Client: What surface does this nanobody cover on its target, the UPF0235 protein BHV28_11130 from Tokpelaia?

Target: MFYREEKDGLTLFVRLTPKAAKDTIVGVEETGDGKSHLSVRIRAVPEDGKANKALIKFLAKEMKIPASAFQLAAGATARLKQLHISGHAGEIAQRFADKLK

Starting nanobody: DVQLVESGGGLVQPGGSLRLSCAASESIFRGGLAAWYRQGPGEQRELVAVIFSNGIEDYADSVKGRFTISRDNAKNMVYLLMSNLRPEDTAVYYCNRSSRDPWGQGTQVTVSS

A model of the two together, with the target as the first chain:
């Protein structure tokens, strides 16, 4: 699963590729540890947390979820990240799935 | 007000198959995901399978290749086809949209020789 349900929302597992040509959701990919991640490409550079901020802004816009509902829970300096998103987990997960057509 | 009724559980030998059904009293799955969860003895309830409104499916690693989730939106039904069952699959199985929503009674699946 590319996410885990939480008491107050969900944790999204993301593999971030910075310095990309455009911001895009690529799809769900397995990593070397056998776990699934949502693969996301972001134009922003990785330095000074710029890619993290751009990732949240991009996903918030795409999902129509306030950016304030997002919190970087793990992976501040890593490409494999965990984002906590507050809200109804089933509704949030469905919004991400709608982009994976 | 929404009621979820799970059925189709039972006692089965290892390697056996079962088909679980979930009937909803309302169109609660329309436009959203449907999911199966299970709770084994002394364990927390875990997400086993999900089917999204666009037909994308996902599964827990422990059941991949053995379980198949499906849905019939016209009948407000969700199904779980379980194949090659193992003793570790023994649990009460529940359907829902999310772990935060009210639960039905579940259906017991017991895999034992």
């Amino acid at each position: 699963m590319f996410y885990r349900e939480e008491k107050d929302g969900l944790t999204l597992f993301v593999r971030l590729t910075p310095k990309a040509a455009k911001d895009t959701i690529v799809g769900v990919e397995e990593t070397g540890d056998g776990k699934s991640h949502l693969s996301v490409r972001i134009r922003a550079v990785p330095e000074d947390g710029k890619a993290n901020k751009a990732l949240i802004k991009f996903l918030a816009k795409e999902m129509k979820i306030p950016a304030s509902a997002f919190q970087l829970a793990a992976g501040a300096t890593a490409r494999l990240k965990q984002l906590h998103i507050s809200g109804h987990a089933g509704e949030i997960a469905q919004r991400f799935a709608d982009k994976l057509k | 007000d929404v009621q979820l009724v799970e059925s189709g559980g039972g006692l089965v030998q290892p390697g056996g198959s079962l088909r679980l059904s979930c009937a909803a009293s309302e169109s609660i799955f329309r436009g959203g995901l449907a999911a199966w969860y299970r709770q084994g003895p002394g364990e927390q309830r875990e997400l086993v399978a999900v089917i999204f409104s666009n037909g994308i499916e996902d599964y827990a690693d422990s059941v991949k290749g053995r379980f198949t989730i499906s849905r019939d939106n016209a009948k407000n039904m969700v199904y779980l086809l379980m194949s090659n069952l193992r003793p570790e699959d023994t649990a009460v199985y529940y359907c829902n949209r999310s772990s935060r929503d009210p639960w039905g009674q579940g259906t017991q699946v017991t895999v034992s020789s």

Consultant: Mainly the target's N-terminal strand and C-terminal helix, with their adjoining loops. Every structure and outcome here comes from computational prediction, not measurement. Numbering is sequential along each chain, with no antibody scheme.

Client: In the binder's CDR3, S99 hydrogen-bonds to target E5, and R100 to the backbone of target K7. Assume S99I/R100S is introduced. Is binding predicted to drop?

Consultant: No, it's predicted to rise, and this becomes the running best. I99 keeps the backbone bond to target E5 and lies against E5 and E6, while S100 only grazes the target. Binder R97 and D101 settle against target H88, though some framework contacts go. The loop may fit better, but neither replacement can be credited alone.

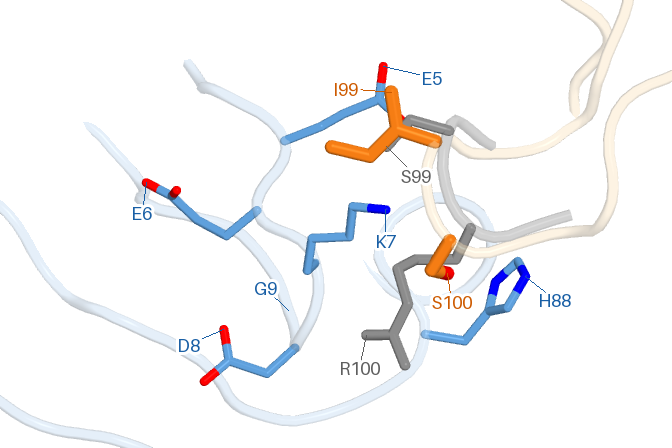
S99I/R100S, with old side chains gray, new ones orange, and target residues, including E5, E6, K7 and H88, blue. Here and below, any dashes link polar atoms that lie close in one sampled model; the text counts only contacts that most of the models share.

Client: Binder I56, in CDR2, brushes target A97 and L100, and CDR3's R97 rests on target H88. True or false: relative to the running best, I56F/R97S would favor binding.

Consultant: False; it's predicted to disfavor binding strongly. F56 reaches target L100, but binder positions 97 and 101 both stop packing against target H88, which may outweigh that gain.

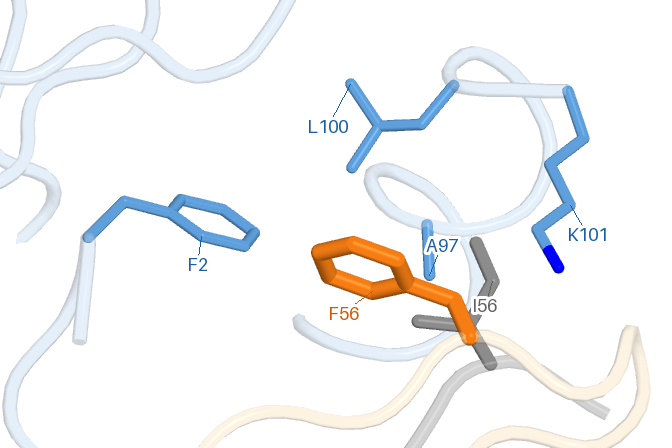
I56F beside target F2, A97, L100 and K101.

Client: CDR2's S53 hydrogen-bonds to target Q94, and CDR3's S98 skims target E5 and H88 through G90. Evaluate S53Y/S98K: better binder, worse binder, or equivalent?

Consultant: A far worse binder, as predicted, with no reliable placement on the target. One or both sites may lack room for a large side chain.

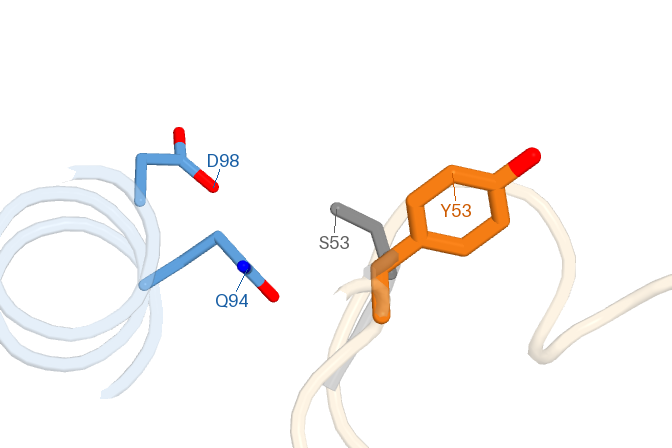
S53Y with target Q94 and D98.

Client: CDR2's V50 lightly touches target M1 and Y3. Does V50N compromise recognition?

Consultant: Yes, predicted recognition is badly compromised, even though N50 gains a hydrogen bond to target Y3. That bond probably doesn't repay the cost of stripping water from an amide in a greasy spot.

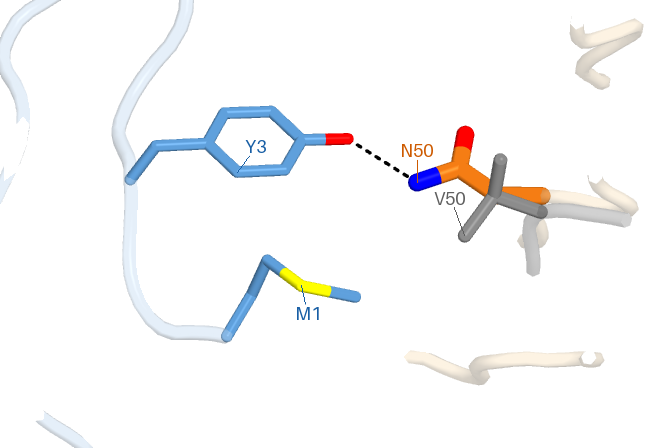
V50N next to target M1 and Y3.

Client: Besides V50, CDR2 has N54, which bonds to the backbone of target A97 and leans on K101. With V50F/N54Y, is binding predicted to drop?

Consultant: Yes, steeply. The complex is too uncertain to read contacts from. Crowding by either ring, or loss of the asparagine's bond, could be responsible.

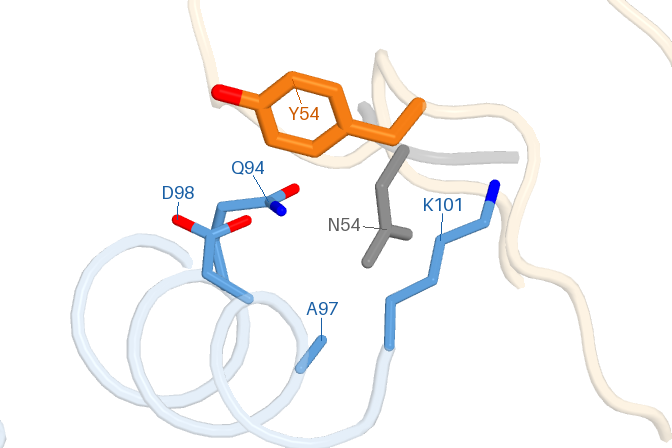
N54Y, overlaid on the earlier design's pose, with target Q94, A97, D98 and K101.

Client: CDR2's D58 sits against target M1. True or false: D58Y would favor binding.

Consultant: False; predicted binding is much weaker, and no dependable pose emerges. A broad, rigid ring may not fit beside the target's N-terminus.

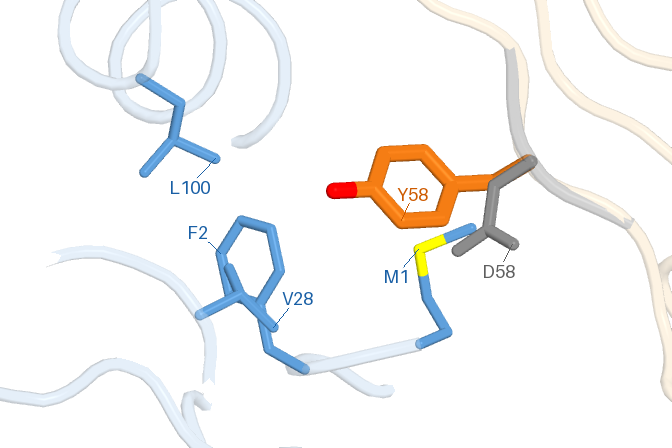
D58Y, overlaid on the earlier design's pose, with target M1, F2, V28 and L100.

Client: CDR1's L33 touches target G90, and its backbone bonds to target Q94. Is L33P better, worse, or equivalent?

Consultant: A better binder in the prediction, so it joins the running best. P33 stays against target G90 but loses the Q94 bond. Elsewhere, binder S98 gains hydrogen bonds to target E5 and the G90 backbone, and framework L47 regains target M1. Proline restricts the backbone, which may help seat the neighboring loops.

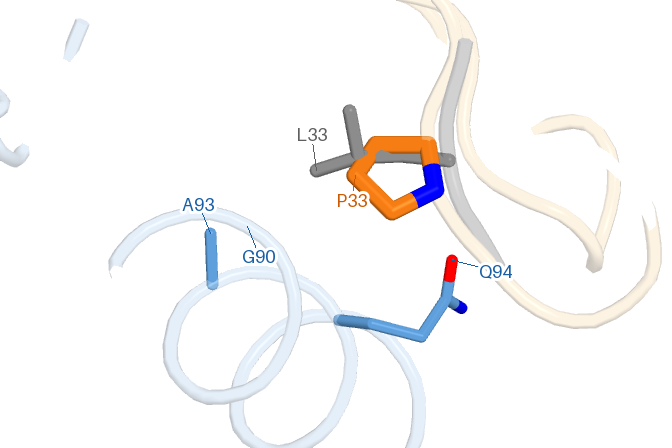
L33P beside target G90, A93 and Q94.

Client: CDR2's F52 nestles among target Y3, A93, Q94 and A97, while binder I99 contacts target E5 and E6. Does F52W/I99V compromise recognition?

Consultant: Yes, modelled recognition suffers greatly, leaving no trustworthy arrangement. Tryptophan may be too large for the space between strand and helix, though this step doesn't separate it from the valine.

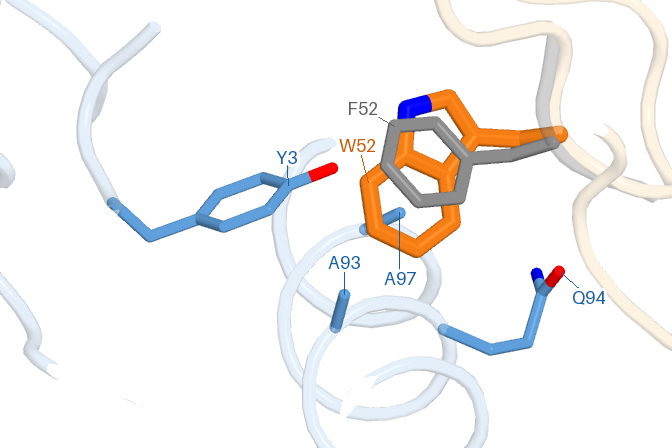
F52W, overlaid on the earlier design's pose, with target Y3, A93, Q94 and A97.

Client: CDR1's G31 hardly reaches target Q94, and binder D58 still rests on target M1. Assume G31H/D58L is introduced. Is binding predicted to drop?

Consultant: No, it's predicted to rise, and both replacements are carried forward. L58 covers target M1 and F2, while H31 remains marginal. A nonpolar side chain meeting nonpolar partners is a plausible reason, but the histidine may contribute too.

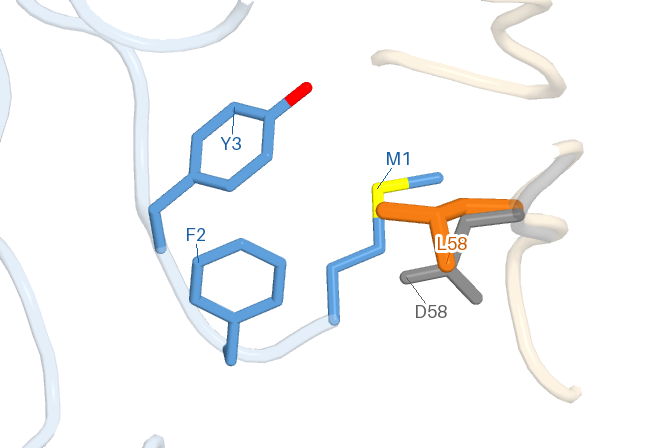
D58L with target M1, F2 and Y3.

Client: Binder V50 now lies against target M1, and binder I99 holds target E5 through packing and a backbone bond. True or false: V50I/I99V would favor binding.

Consultant: False; it's expected to disfavor binding. I50 keeps the same partner. V99 touches target E5 and E6 but lacks the backbone bond, and binder S98 loses its E5 bond too. New CDR3 contacts with target H88 and A89 apparently don't compensate.

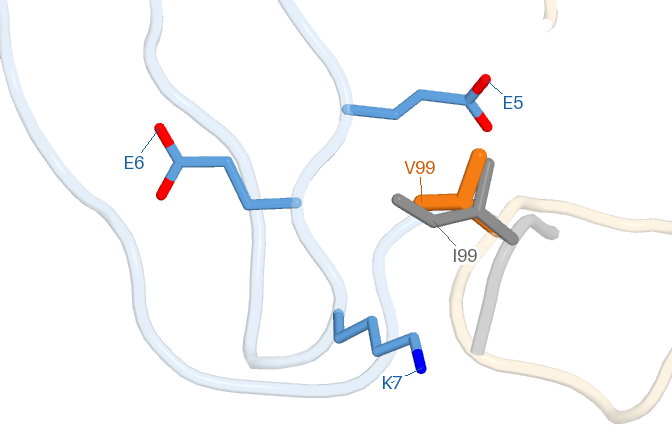
I99V beside target E5, E6 and K7.

Client: Binder F52 spans target Y3 and the helix, and binder N54 hydrogen-bonds to target A97 and K101. Evaluate F52Y/N54S: better, worse, or equivalent?

Consultant: Predicted to be far worse, with no convincing docked position. The added hydroxyl may be unwelcome in a nonpolar site, or serine too short to reach the target's backbone.

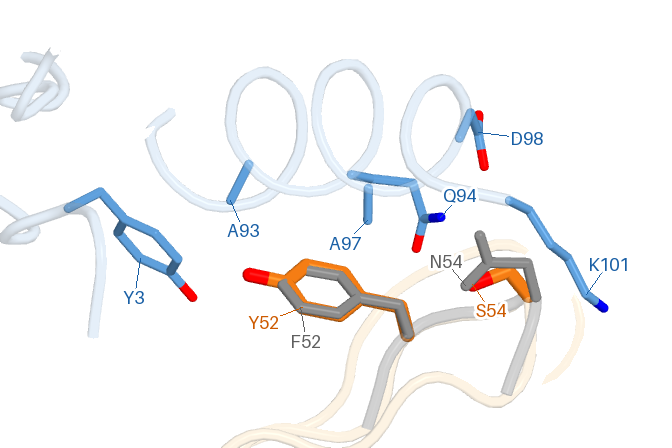
F52Y/N54S, overlaid on the earlier design's pose, with target Y3, A93, Q94, A97 and K101.

Client: Binder S98 bonds to target E5 and G90, and its neighbor I99 to E5. Does S98Y/I99M compromise recognition?

Consultant: Yes, computed recognition falls sharply. Y98 bonds to target Y3 and packs widely, yet both positions lose their bonds to target E5. Binder P33 also leaves target G90, and the hold on target H88 loosens. The ring may wedge the surfaces apart despite making contacts of its own.

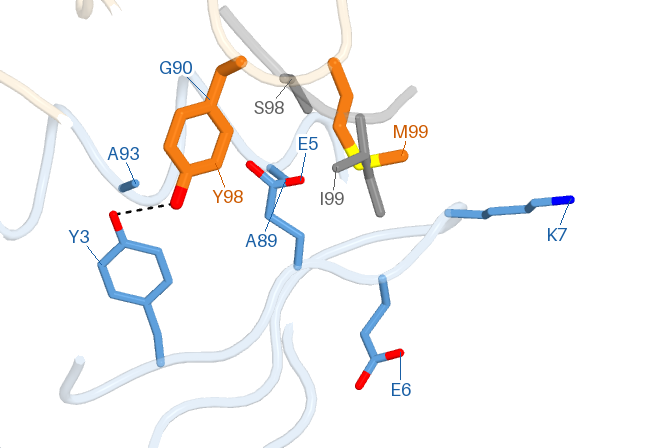
S98Y/I99M among target Y3, E5, A89, G90 and A93.

Client: Binder F52 lies on target Y3 and the helix, and binder I56 on target L100. Suppose F52M/I56F is made. Is binding predicted to drop?

Consultant: Yes, by a lot. M52 keeps the same partners, F56 only grazes target A97 and L100, and binder S98 loses its bond to target G90. These modest changes hardly explain so large a drop; flexible methionine may fill the site less well than a ring.

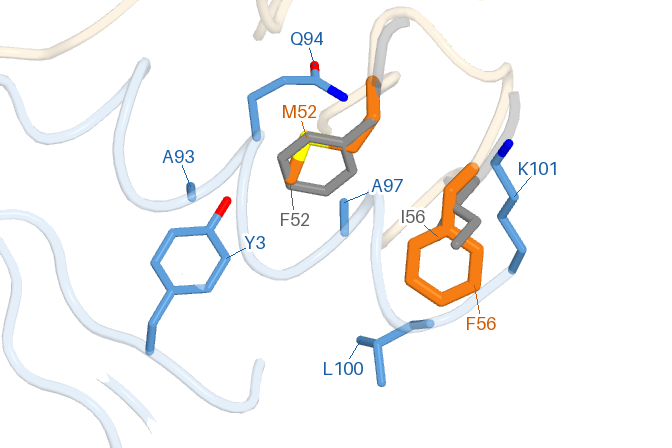
F52M/I56F with target Y3, A93, Q94, A97 and L100.

Client: Binder L58 covers target M1 and F2. True or false: L58I would favor binding.

Consultant: False; predicted binding is weaker. I58 touches the same residues, so the contacts offer no explanation. Branching closer to the backbone may fit less comfortably.

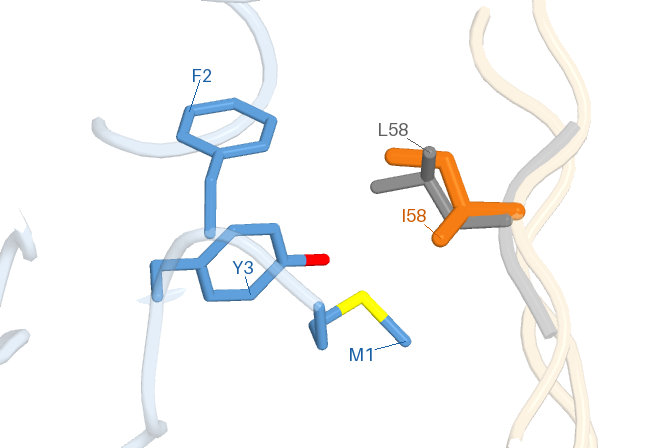
L58I beside target M1, F2 and Y3.

Client: For that same leucine on target M1 and F2, is L58K better, worse, or equivalent?

Consultant: A far worse predicted binder, whose position on the target is uncertain. A long, charged side chain probably suits this greasy patch poorly.

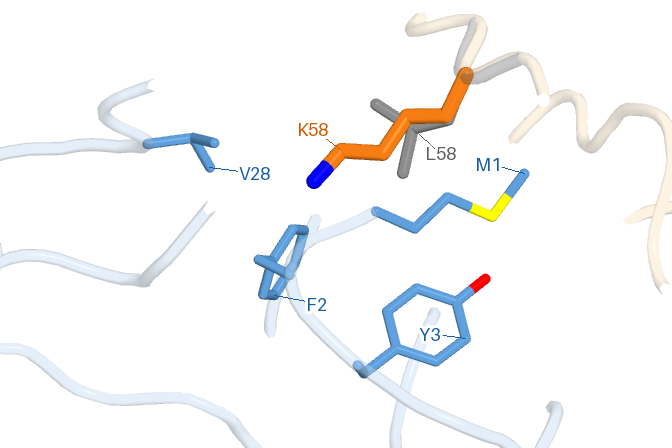
L58K, overlaid on the earlier design's pose, with target M1, F2, Y3 and V28.

Client: CDR2's Y59 scarcely meets target M1, and binder R97 rests on target H88. Does Y59D/R97K compromise recognition?

Consultant: No, predicted recognition is about the same, and the running best stays. D59 remains peripheral, and K97 just brushes target H88 and G90. Binder S98 loses its bond to target E5, and binder D101 its hold on target H88. The contacts don't explain why this costs so little, which cautions against blaming those losses alone in earlier steps.

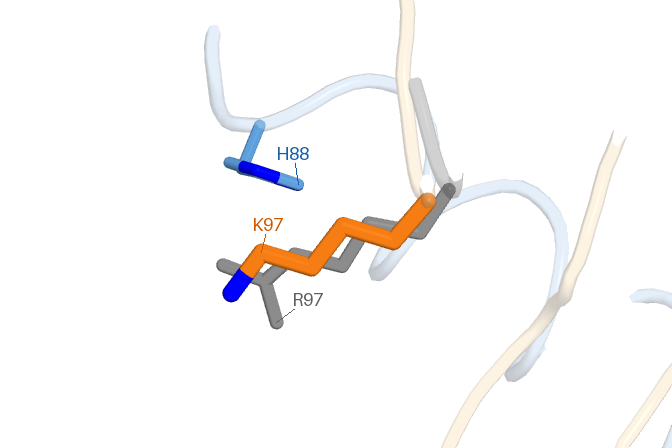
R97K next to target H88.

Client: Which design is best overall?

Consultant: The one carrying G31H/L33P/D58L/S99I/R100S. It is predicted to bind far better than the start, with a confidently modelled interface.

Final nanobody: DVQLVESGGGLVQPGGSLRLSCAASESIFRHGPAAWYRQGPGEQRELVAVIFSNGIELYADSVKGRFTISRDNAKNMVYLLMSNLRPEDTAVYYCNRSISDPWGQGTQVTVSS

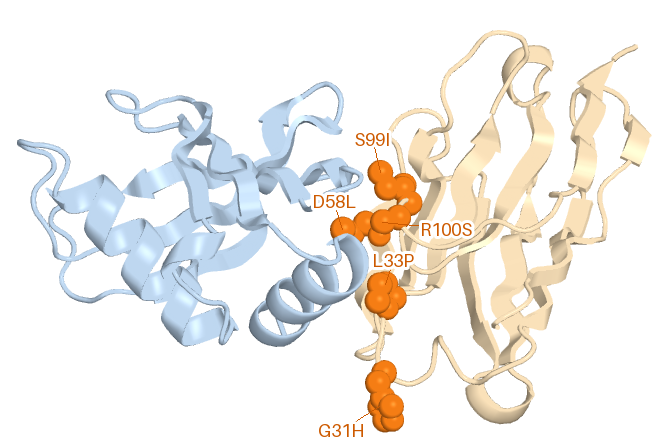
The whole final complex, with the target pale blue, the binder pale orange, and side chains that differ from the start as orange spheres.

Client: So what does this target want from a binder?

Consultant: The predictions favor closely fitted nonpolar side chains bordered by hydrogen bonds. Binder L47, V50 and L58 gather on target M1, with L58 also reaching target F2. Binder F52 bridges target Y3 and the helix, while P33 and I56 meet target G90 and L100, respectively. On the polar side, binder Y37, S98 and the I99 backbone bond to target E5; binder S53 to target Q94; binder N54 to target A97 and K101; and binder D101 to target H88.

They favor proline at binder position 33, valine at 50, leucine at 58, and isoleucine at 99 paired with serine at 100. They disfavor asparagine at 50 and tyrosine, lysine or even isoleucine at 58. Enlarging the serines at 53 and 98, or replacing F52, N54 or I56, also looks best avoided, although that evidence comes only from paired replacements.